The target is a TfoX N-terminal domain-containing protein from Actinomycetes, possibly a single domain of it.

Target sequence: MYWGPARRVPAARAGRDPDSPAEEPEMTAAREALADRVRAALPADRPVREVSMFGGLSFMVAGSMVVAAGRDGDLLVRTDPARHAELLDVVGAEPAVMGADRPMGPGWVRVGRDGLADDAQLAFWVQVGLDHLDHGRSRPAG

The starting design, a 69-residue minibinder: PLPEEFEEFLFVLEEMFDDNPYSGEIYIKLGEEAFREFAEENGLDEDDSEEYQEAKRRLRRWLRRFLAR

Modelled complex:
């Protein structure tokens, strides 16, 4: 399962156009650059685990996912479902999907690069994920 | 014992599935696909280890809860 494209999508199998020759290097660089920014935006005094899953790099705090840095430099954000409509009004925000177009539901928002252009925008989304952690489902103690 | 990353994977997978409107068979397919990718990304499937096989058995047992939805 992936919240991004699965298996490098057969529709593009007609061959990579020379106009898109940098997909592999740019996607790797974009994910790593976003991950660095997320590390800087997360509170320094909270332990964070980074786990590769669902085609991206997930940032786990207290056993729950807060955000994930995607291959394309987009961000997956775990959100309170009650805020879904409000959050979708923010620039760059879209409903999250798995694979081609399977909805992930109102607790998930995908944010494209246009919504992450500056550090204040990124910090906003990281805080949205942290807010869900504090209000949402968490692992039981012990 | 399975690695902590696998337990974290299951927790996130459950949260993704809780809002998903699809049939239980779709959940099984998606869960198995996600696990194969997770295992490859985290080196769990190297040499078809006992750890990989145990995780796979745990996943399959866990996924059956979604067939009742």
């Amino acid at each position: 399962m992936y919240w991004g494209p699965a298996r490098r999508v057969p529709a593009a199998r007609a061959g990579r156009d020379p106009d898109s020759p940098a997909e592999e290097p740019e996607m790797t660089a974009a994910r790593e650059a976003l991950a660095d920014r997320v590390r800087a935006a997360l509170p320094a005094d909270r332990p964070v685990r980074e786990v590769s899953m669902f085609g991206g790099l997930s940032f786990m705090v207290a056993g729950s996912m807060v955000v994930a840095a995607g291959r394309d430099g987009d961000l997956l954000v775990r959100t309170d479902p009650a805020r879904h409509a409000e959050l979708l009004d923010v620039v760059g925000a879209e409903p999250a999907v798995m694979g081609a177009d399977r909805p992930m539901g109102p607790g998930w928002v995908r944010v494209g690069r246009d919504g992450l252009a500056d550090d204040a925008q990124l910090a906003f989304w990281v805080q949205v994920g942290l807010d869900h952690l504090d209000h949402g489902r968490s692992r039981p103690a012990g | 014992p399975l690695p902590e990353e696998f337990e974290e994977f299951l927790f996130v997978l459950e949260e993704m599935f809780d809002d998903n409107p699809y049939s239980g068979e779709i959940y099984i397919k998606l869960g198995e696909e996600a696990f194969r990718e997770f295992a490859e990304e985290n080196g769990l499937d190297e040499d078809d280890s006992e750890e990989y096989q145990e995780a796979k058995r745990r996943l399959r047992r866990w996924l059956r809860r979604f067939l009742a939805r």

The target's site combines strand residues, including Val51, Met53, Met60 and Met65, with loops carrying Phe54 and Met104. Arg49, Arg78 and Arg102 add positive charge. All structures here are computed rather than measured, as is every judgement that a swap strengthens, weakens or preserves binding. Each mutant alters the baseline, the best binder so far.

## Mutant 1

Glu7→Leu/Glu8→Phe/Val12→Ile makes for a far worse predicted binder. In the baseline, Glu8 forms a salt bridge with target Arg49, Val12 sits against target Met53, Phe54, Met60 and Met65, and Glu7 has no consistent partner. The mutant cannot be placed reliably, so lost charge pairing and crowding at position 12 are only possibilities.

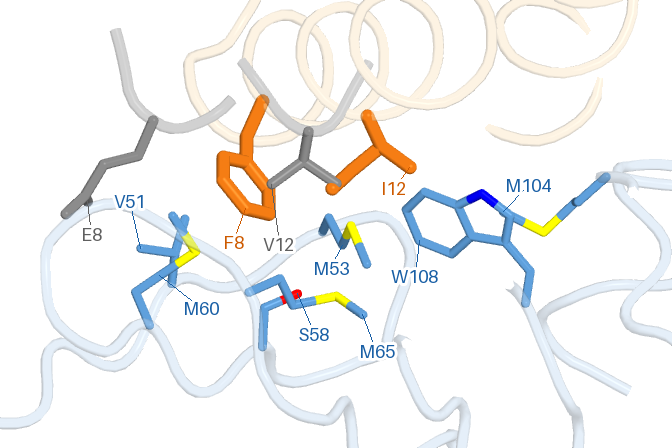
Val12→Ile and Glu8→Phe near target Val51, Met53, Met60 and Met65, with old side chains gray, new ones orange and target residues blue. Dashes in these pictures mark polar contacts in a single prediction; the text follows the consensus of the predictions, so the two can differ.

## Mutant 2

For Glu5→Asp/Phe9→Arg/Glu37→Leu, modelled binding deteriorates sharply, and no dependable complex emerges. Baseline Glu5 and Glu37 pair with target Arg49 and Arg71, respectively, while Phe9 rests on target Phe54. Putting a charge into that aromatic contact could hurt, as could disturbing either salt bridge.

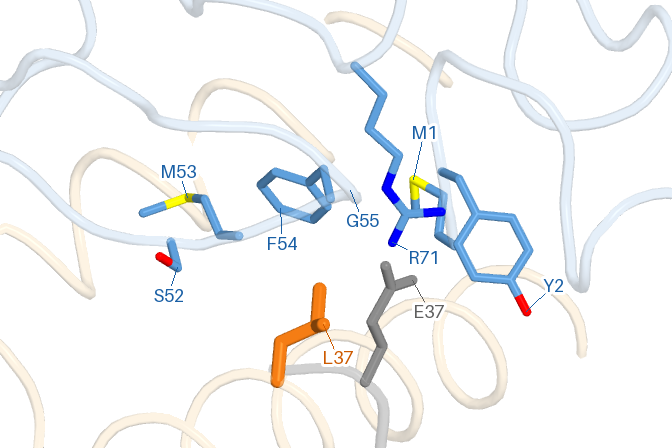
Glu37→Leu, overlaid on the earlier pose, near target Tyr2, Phe54 and Arg71.

## Mutant 3

The affinity of Val12→Thr/Glu15→Gln is estimated to be higher than the baseline's. The binder shifts, and Thr12, similar in size to valine, touches target Val51, Met53 and Met60. Position 15 trades a salt bridge with target Arg78 for packing against target Met60 and Met65 and a hydrogen bond to the latter's backbone.

Binder Leu13 and Met16 also reach target Met53, while Glu4 and Glu5 lose their salt bridges to target Arg49. A closer fit along the strands may outweigh those losses. Both swaps carry forward.

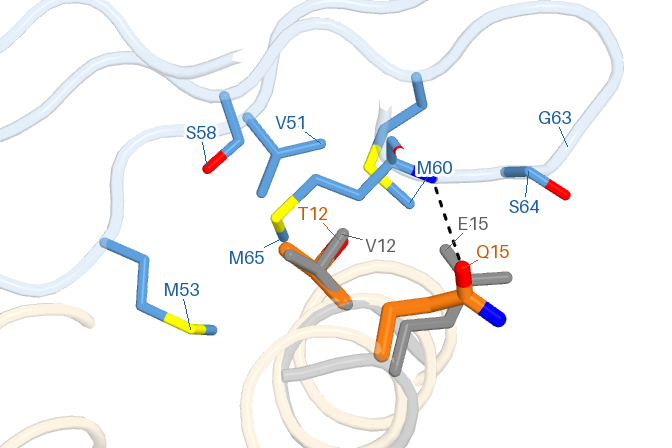
Val12→Thr/Glu15→Gln near target Val51, Met53, Met60 and Met65, with the old binder overlaid on the new pose.

## Mutant 4

Bottom line on Asp18→Asn/Glu37→Asp: much poorer predicted binding. In the shifted baseline, Asp18 pairs with target Arg78 and hydrogen-bonds through its backbone to target Trp108, while Glu37 bonds to the backbone of target Phe54 and Gly55. Both replacements only graze the target. Asparagine lacks the charge, and aspartate, one carbon shorter than glutamate, probably lacks the reach.

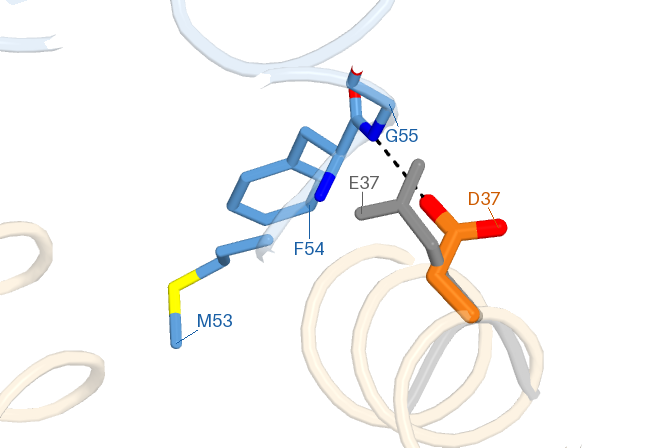
Glu37→Asp near target Met53, Phe54 and Gly55, with the old binder overlaid on the new pose.

## Mutant 5

As modelled, Asp18→Glu/Asp19→Gly may well bind about as tightly as the baseline. Both binder loop positions lose their salt bridges to target Arg78, though Glu18 keeps the backbone bond to target Trp108. Binder Gln15 gains a hydrogen bond to that arginine, which may compensate. Neither swap is kept.

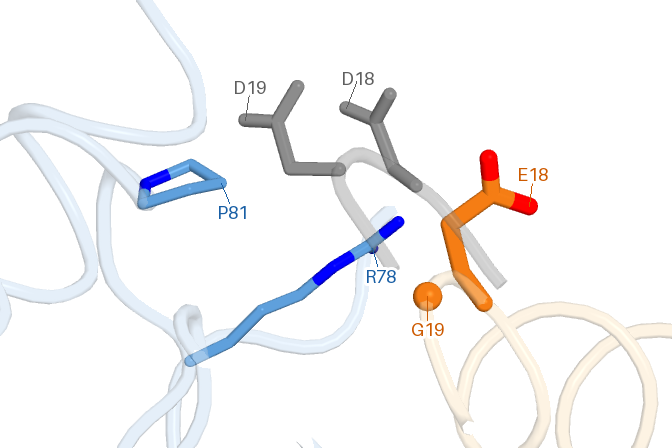
Asp18→Glu/Asp19→Gly near target Arg78 and Pro81.

## Mutant 6

Glu8→Leu/Asp19→Gly/Glu41→Asn is predicted to be affinity-enhancing. Leu8 retains contact with target Arg49 and Val51, and binder Glu5 takes over the salt bridge to that arginine. Gly19 gives up target Arg78, which again bonds to binder Gln15. Position 41 only brushes target Ser52, before and after. Leucine plausibly suits the nonpolar valine better than glutamate does, but its effect is not isolated. All three swaps join the baseline.

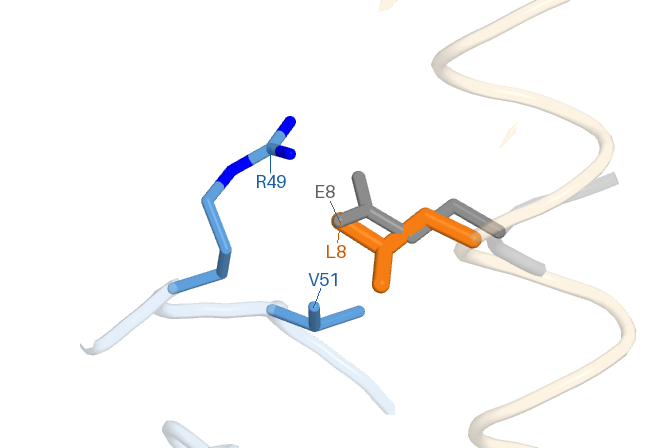
Glu8→Leu beside target Arg49 and Val51.

## Mutant 7

Met16→Thr/Lys29→Ile is expected to make a far worse binder, and its placement is uncertain. Baseline Met16 reaches target Met53, Phe54, Met65 and Met98, whereas Lys29 makes no lasting contact. Short, polar threonine probably cannot fill the hydrophobic space that flexible methionine occupies.

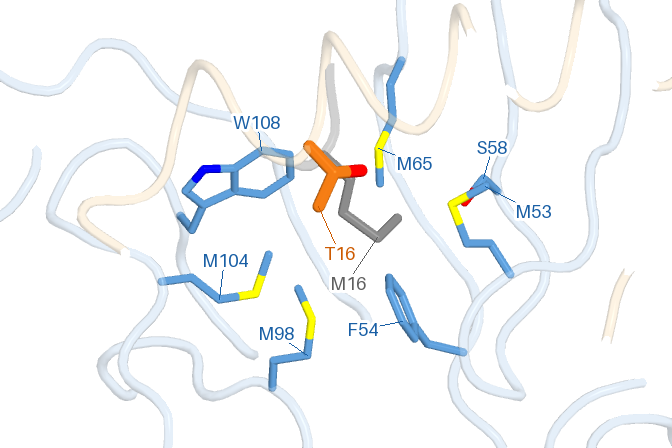
Met16→Thr, overlaid on the earlier pose, among target Met53, Phe54, Met65 and Met98.

## Mutant 8

For Pro1→Ser/Phe11→Ile, predicted binding improves. Position 1 has no stable contact in either form. Binder Phe11 lies against target Met60 and Gly63, which the smaller isoleucine scarcely reaches. The contacts do not explain the gain. Both swaps carry forward.

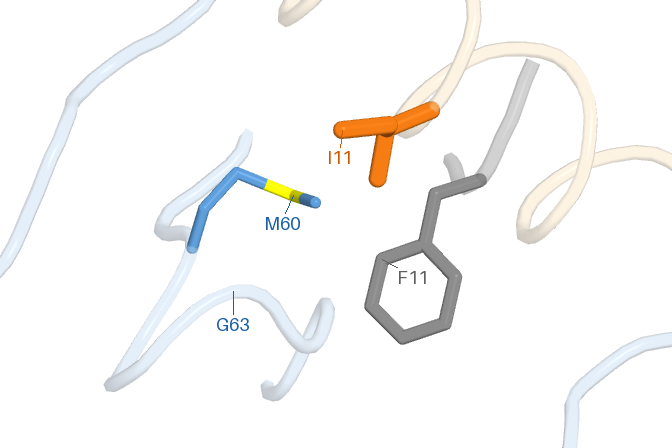
Phe11→Ile beside target Met60 and Gly63.

## Mutant 9

The affinity of Leu13→Ala/Ala34→Gly is estimated to be far below the baseline's, with no trustworthy bound arrangement. Binder Leu13 and Ala34 meet target Phe54 from different helices, and Leu13 also touches target Met53. Trimming both likely removes packing around the ring, and glycine may loosen the second helix.

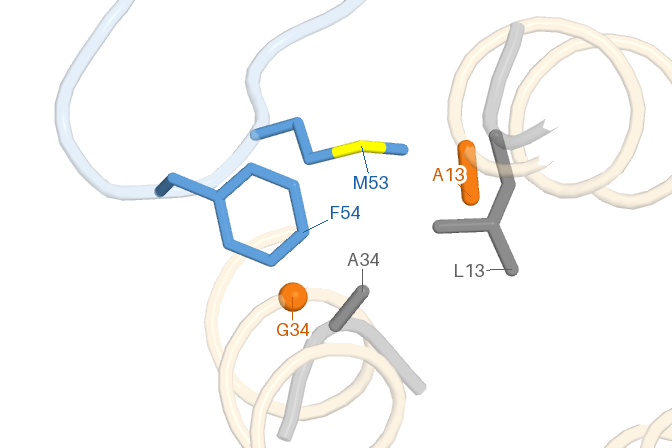
Leu13→Ala/Ala34→Gly near target Met53 and Phe54.

## Mutant 10

Bottom line on Leu13→Phe/Glu33→Asp: much weaker computed binding. Phe13 still meets target Met53 and Phe54, and position 33 loses only a glancing contact with target Met1. Binder Leu8 and Phe17 gain packing, but the binder loop loses its hydrogen bonds from Asp18 to target Trp108 and from Asn20 to target Met104. The bulkier ring may unseat that loop.

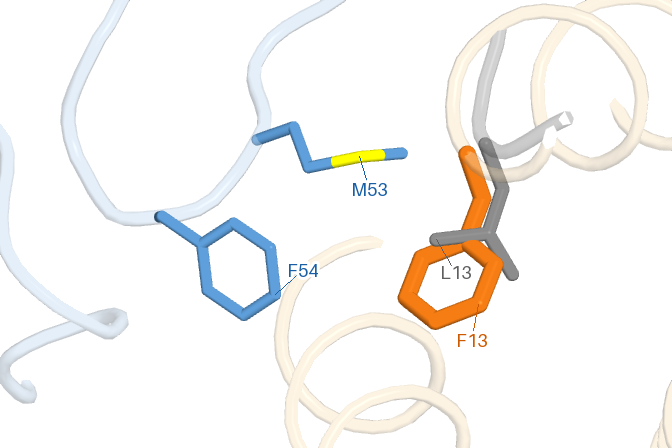
Leu13→Phe beside target Met53 and Phe54.

## Mutant 11

Gln15→Met/Asp18→Trp/Glu33→Lys is expected to bind far less tightly than the baseline, and finds no convincing position on the target. Methionine cannot reproduce Gln15's hydrogen bonds to the backbone of target Gly63 and Met65, nor tryptophan Asp18's salt bridge to target Arg78. These seem likelier causes than the change at Glu33, which only skims target Met1.

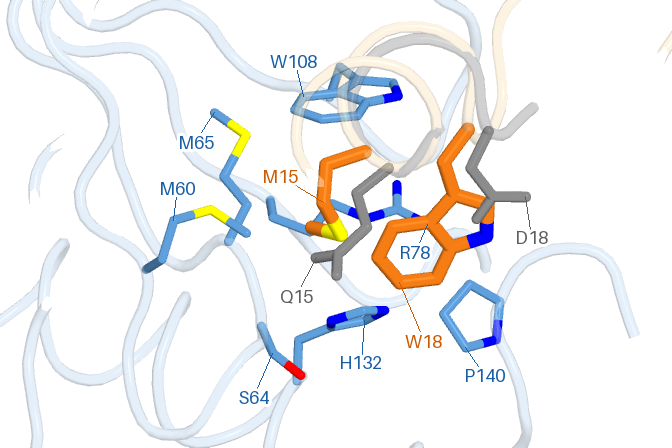
Gln15→Met and Asp18→Trp, overlaid on the earlier pose, near target Ser64, Met65, Arg78 and Trp108.

## Mutant 12

Leu13→Met/Glu37→Val is predicted to be affinity-lowering. Met13 keeps target Met53 but loses Phe54. Baseline Glu37 hydrogen-bonds to target Ser52 and the backbone of Phe54 and Gly55, whereas valine has no polar group to offer and makes no regular contact. Both swaps appear to loosen the hold on the same target loop.

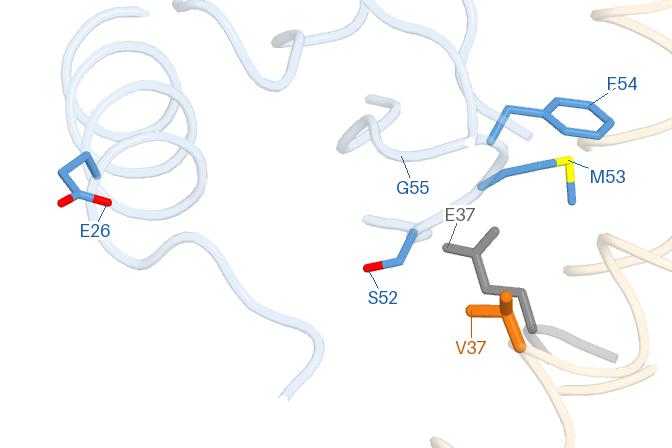
Glu37→Val near target Ser52, Met53, Phe54 and Gly55.

## Mutant 13

Glu5→Gln/Thr12→His/Glu37→Asn makes for a far worse modelled binder. Positions 5 and 37 disengage, giving up the salt bridge to target Arg49 and the bonds around target Phe54. His12 keeps target Met53 and bonds to target Ser58, but leaves target Val51 and Met60. The binder shifts and its Asp18 no longer pairs with target Arg78, losses the new bond apparently cannot repay.

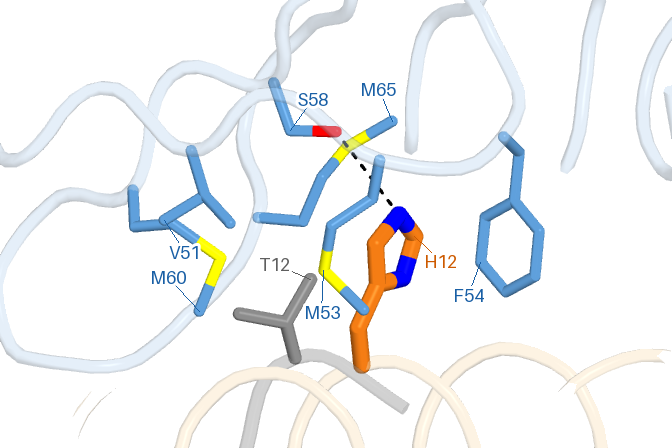
Thr12→His among target Val51, Met53, Ser58 and Met60.

## Mutant 14

For Ala34→Leu/Asn41→Ile, computed binding deteriorates greatly. Leu34 adds target Met98 to its contact with target Phe54, and Ile41 presses on target Ser52, which asparagine only brushes. However, the binder moves, its Glu5 losing the salt bridge to target Arg49 and its Thr12 leaving target Val51 and Met60. Extra bulk on the second helix may displace the first.

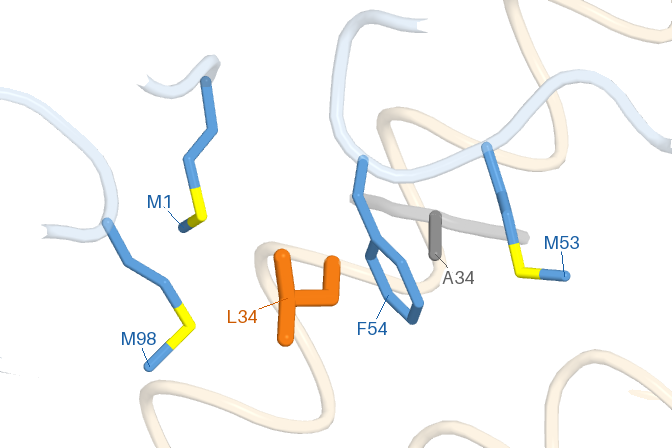
Ala34→Leu near target Met53, Phe54 and Met98.

## Mutant 15

The estimated affinity of Gly19→Ile/Tyr22→Phe/Glu37→Gln is far lower than the baseline's, and the complex is poorly defined. Phenylalanine lacks the hydroxyl with which Tyr22 can bond to the backbone of target Arg102 and Pro103. Neutral Gln37 may hold the target's Phe54 loop less well, and isoleucine may strain the binder loop where Gly19 skirts target Met104 and Gly105. Any of these could contribute.

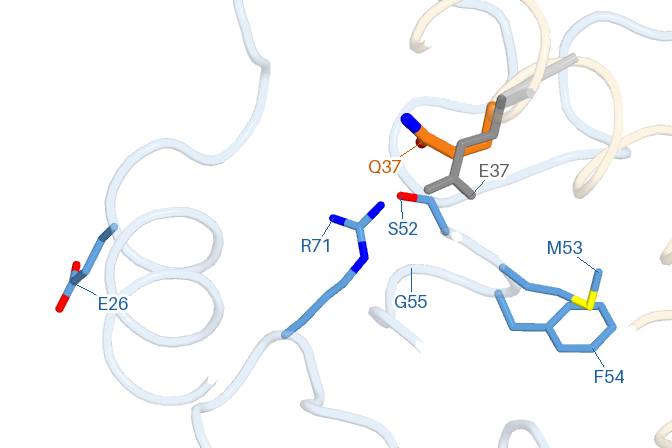
Glu37→Gln near target Ser52, Phe54, Gly55 and Arg71.

## Mutant 16

Bottom line on Glu5→Asp/Phe9→Lys: far poorer predicted binding, without a reliable pose. Baseline Glu5 pairs with target Arg49, and Phe9 now rests on target Met53. As in mutant 2, a positive charge at a hydrophobic contact is suspect, but both mutants also shorten Glu5, so the effects cannot be separated.

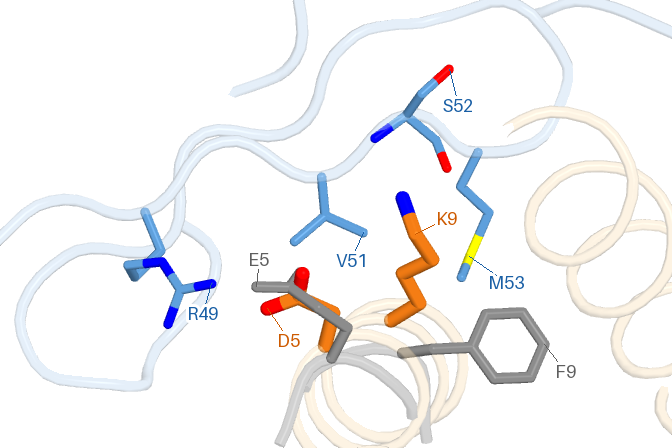
Glu5→Asp/Phe9→Lys, overlaid on the earlier pose, near target Arg49, Val51 and Met53.

## Mutant 17

Leu8→Lys/Asn20→Gly is modelled as binding much less tightly than the baseline. Lys8 loses target Val51 and brings a positive charge close to target Arg49, probably causing repulsion. Gly20 forfeits asparagine's packing on target Met104 and the bond to its backbone. Nearby, binder Pro21 leaves that methionine and Asp18 loses its bond to target Trp108, suggesting a loosened loop.

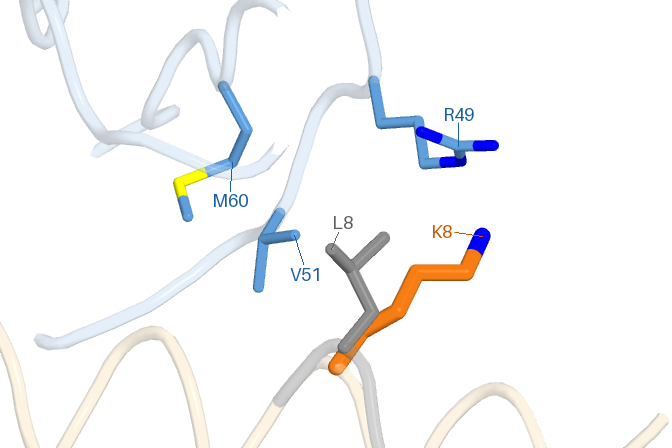
Leu8→Lys near target Arg49, Val51 and Met60.

## Mutant 18

Glu5→Tyr/Leu8→Phe/Glu37→Asp is computed to be strongly affinity-lowering. The salt bridge to target Arg49 goes, as does leucine's packing on target Arg49 and Val51, and neither new ring makes more than slight contact. Asp37 again seems too short for the target's Phe54 loop. The binder shifts, drawing its Thr12 away from target Val51 and Met60.

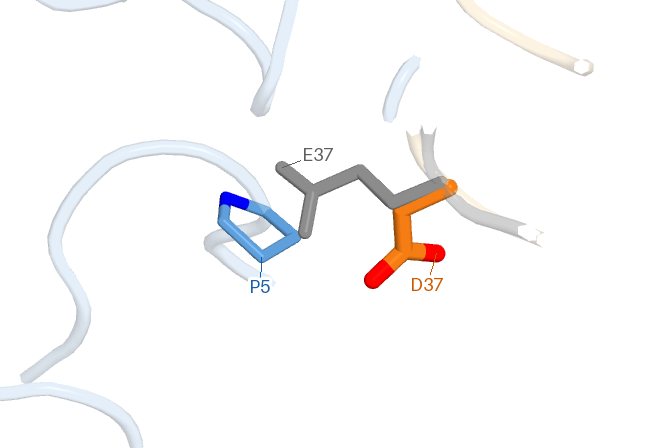
Glu37→Asp with target Pro5, the old binder overlaid on the new pose.

## Mutant 19

Lys29→Trp/Glu33→Val makes for essentially unchanged predicted binding. The old side chains hardly reach the target, whereas Trp29 lies against target Pro5, Arg7, Arg8 and Arg102, and Val33 against target Pro5 and Phe54. Much of this new contact involves the target's N-terminal stretch, which may be too flexible to reward it. The swaps are not kept.

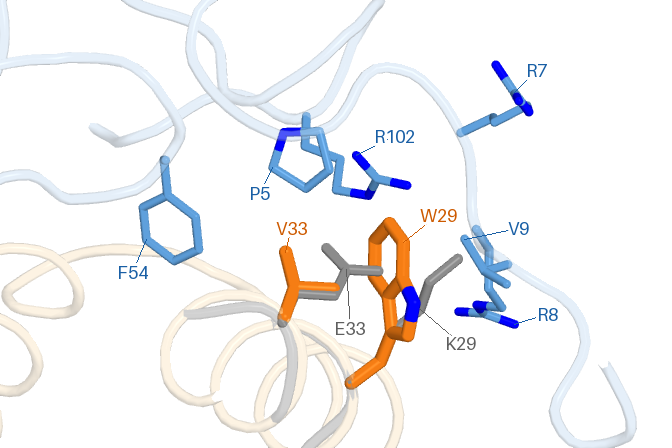
Lys29→Trp/Glu33→Val near target Pro5, Arg7, Arg8, Phe54 and Arg102, with the old binder overlaid on the new pose.

## The resulting design

The best design is mutant 8, predicted to bind far better than the start. It carries Pro1→Ser/Glu8→Leu/Phe11→Ile/Val12→Thr/Glu15→Gln/Asp19→Gly/Glu41→Asn.

Final sequence: SLPEEFELFLITLEQMFDGNPYSGEIYIKLGEEAFREFAENNGLDEDDSEEYQEAKRRLRRWLRRFLAR

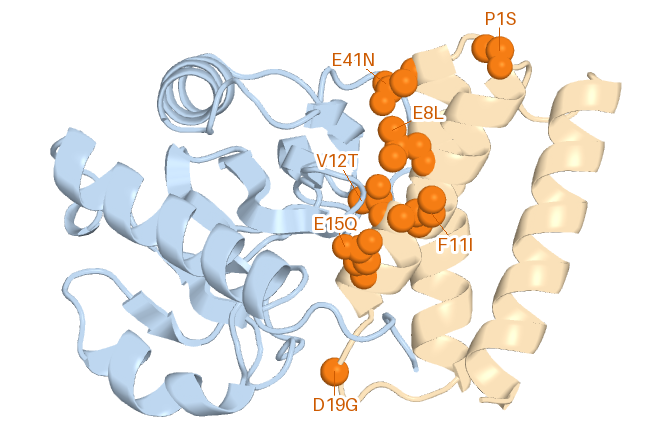
The final complex, with the target pale blue, the binder pale orange and side chains that differ from the start as orange spheres.

## What the predictions favor

Every mutant combines swaps, so single-position preferences are inferences. On the binder's first helix, the predictions favor hydrophobic Leu8, Phe9, Leu13 and Met16, with compact Thr12, over target Val51, Met53, Phe54, Met60 and Met65. On the second helix, Leu30 and small Ala34 complete the packing around target Phe54.

Polar contacts surround this patch. Binder Glu5 and Asp18 pair with target Arg49 and Arg78, although the latter salt bridge appears replaceable. Binder Gln15 bonds to the target backbone at Gly63 and Met65, and binder Asn20 and Tyr22 do so along target Arg102 to Met104. Binder Glu37 seems to need both length and charge to hold target Ser52, Phe54 and Gly55, as every mutant replacing it fares worse.

The predictions disfavor positive charge at binder positions 8 and 9, larger side chains at 12 and 34, glycine at 20 and 34, a short polar residue at 16, and departures from leucine at 13. They favor keeping the central packing and its surrounding hydrogen bonds intact over adding contact at the edges.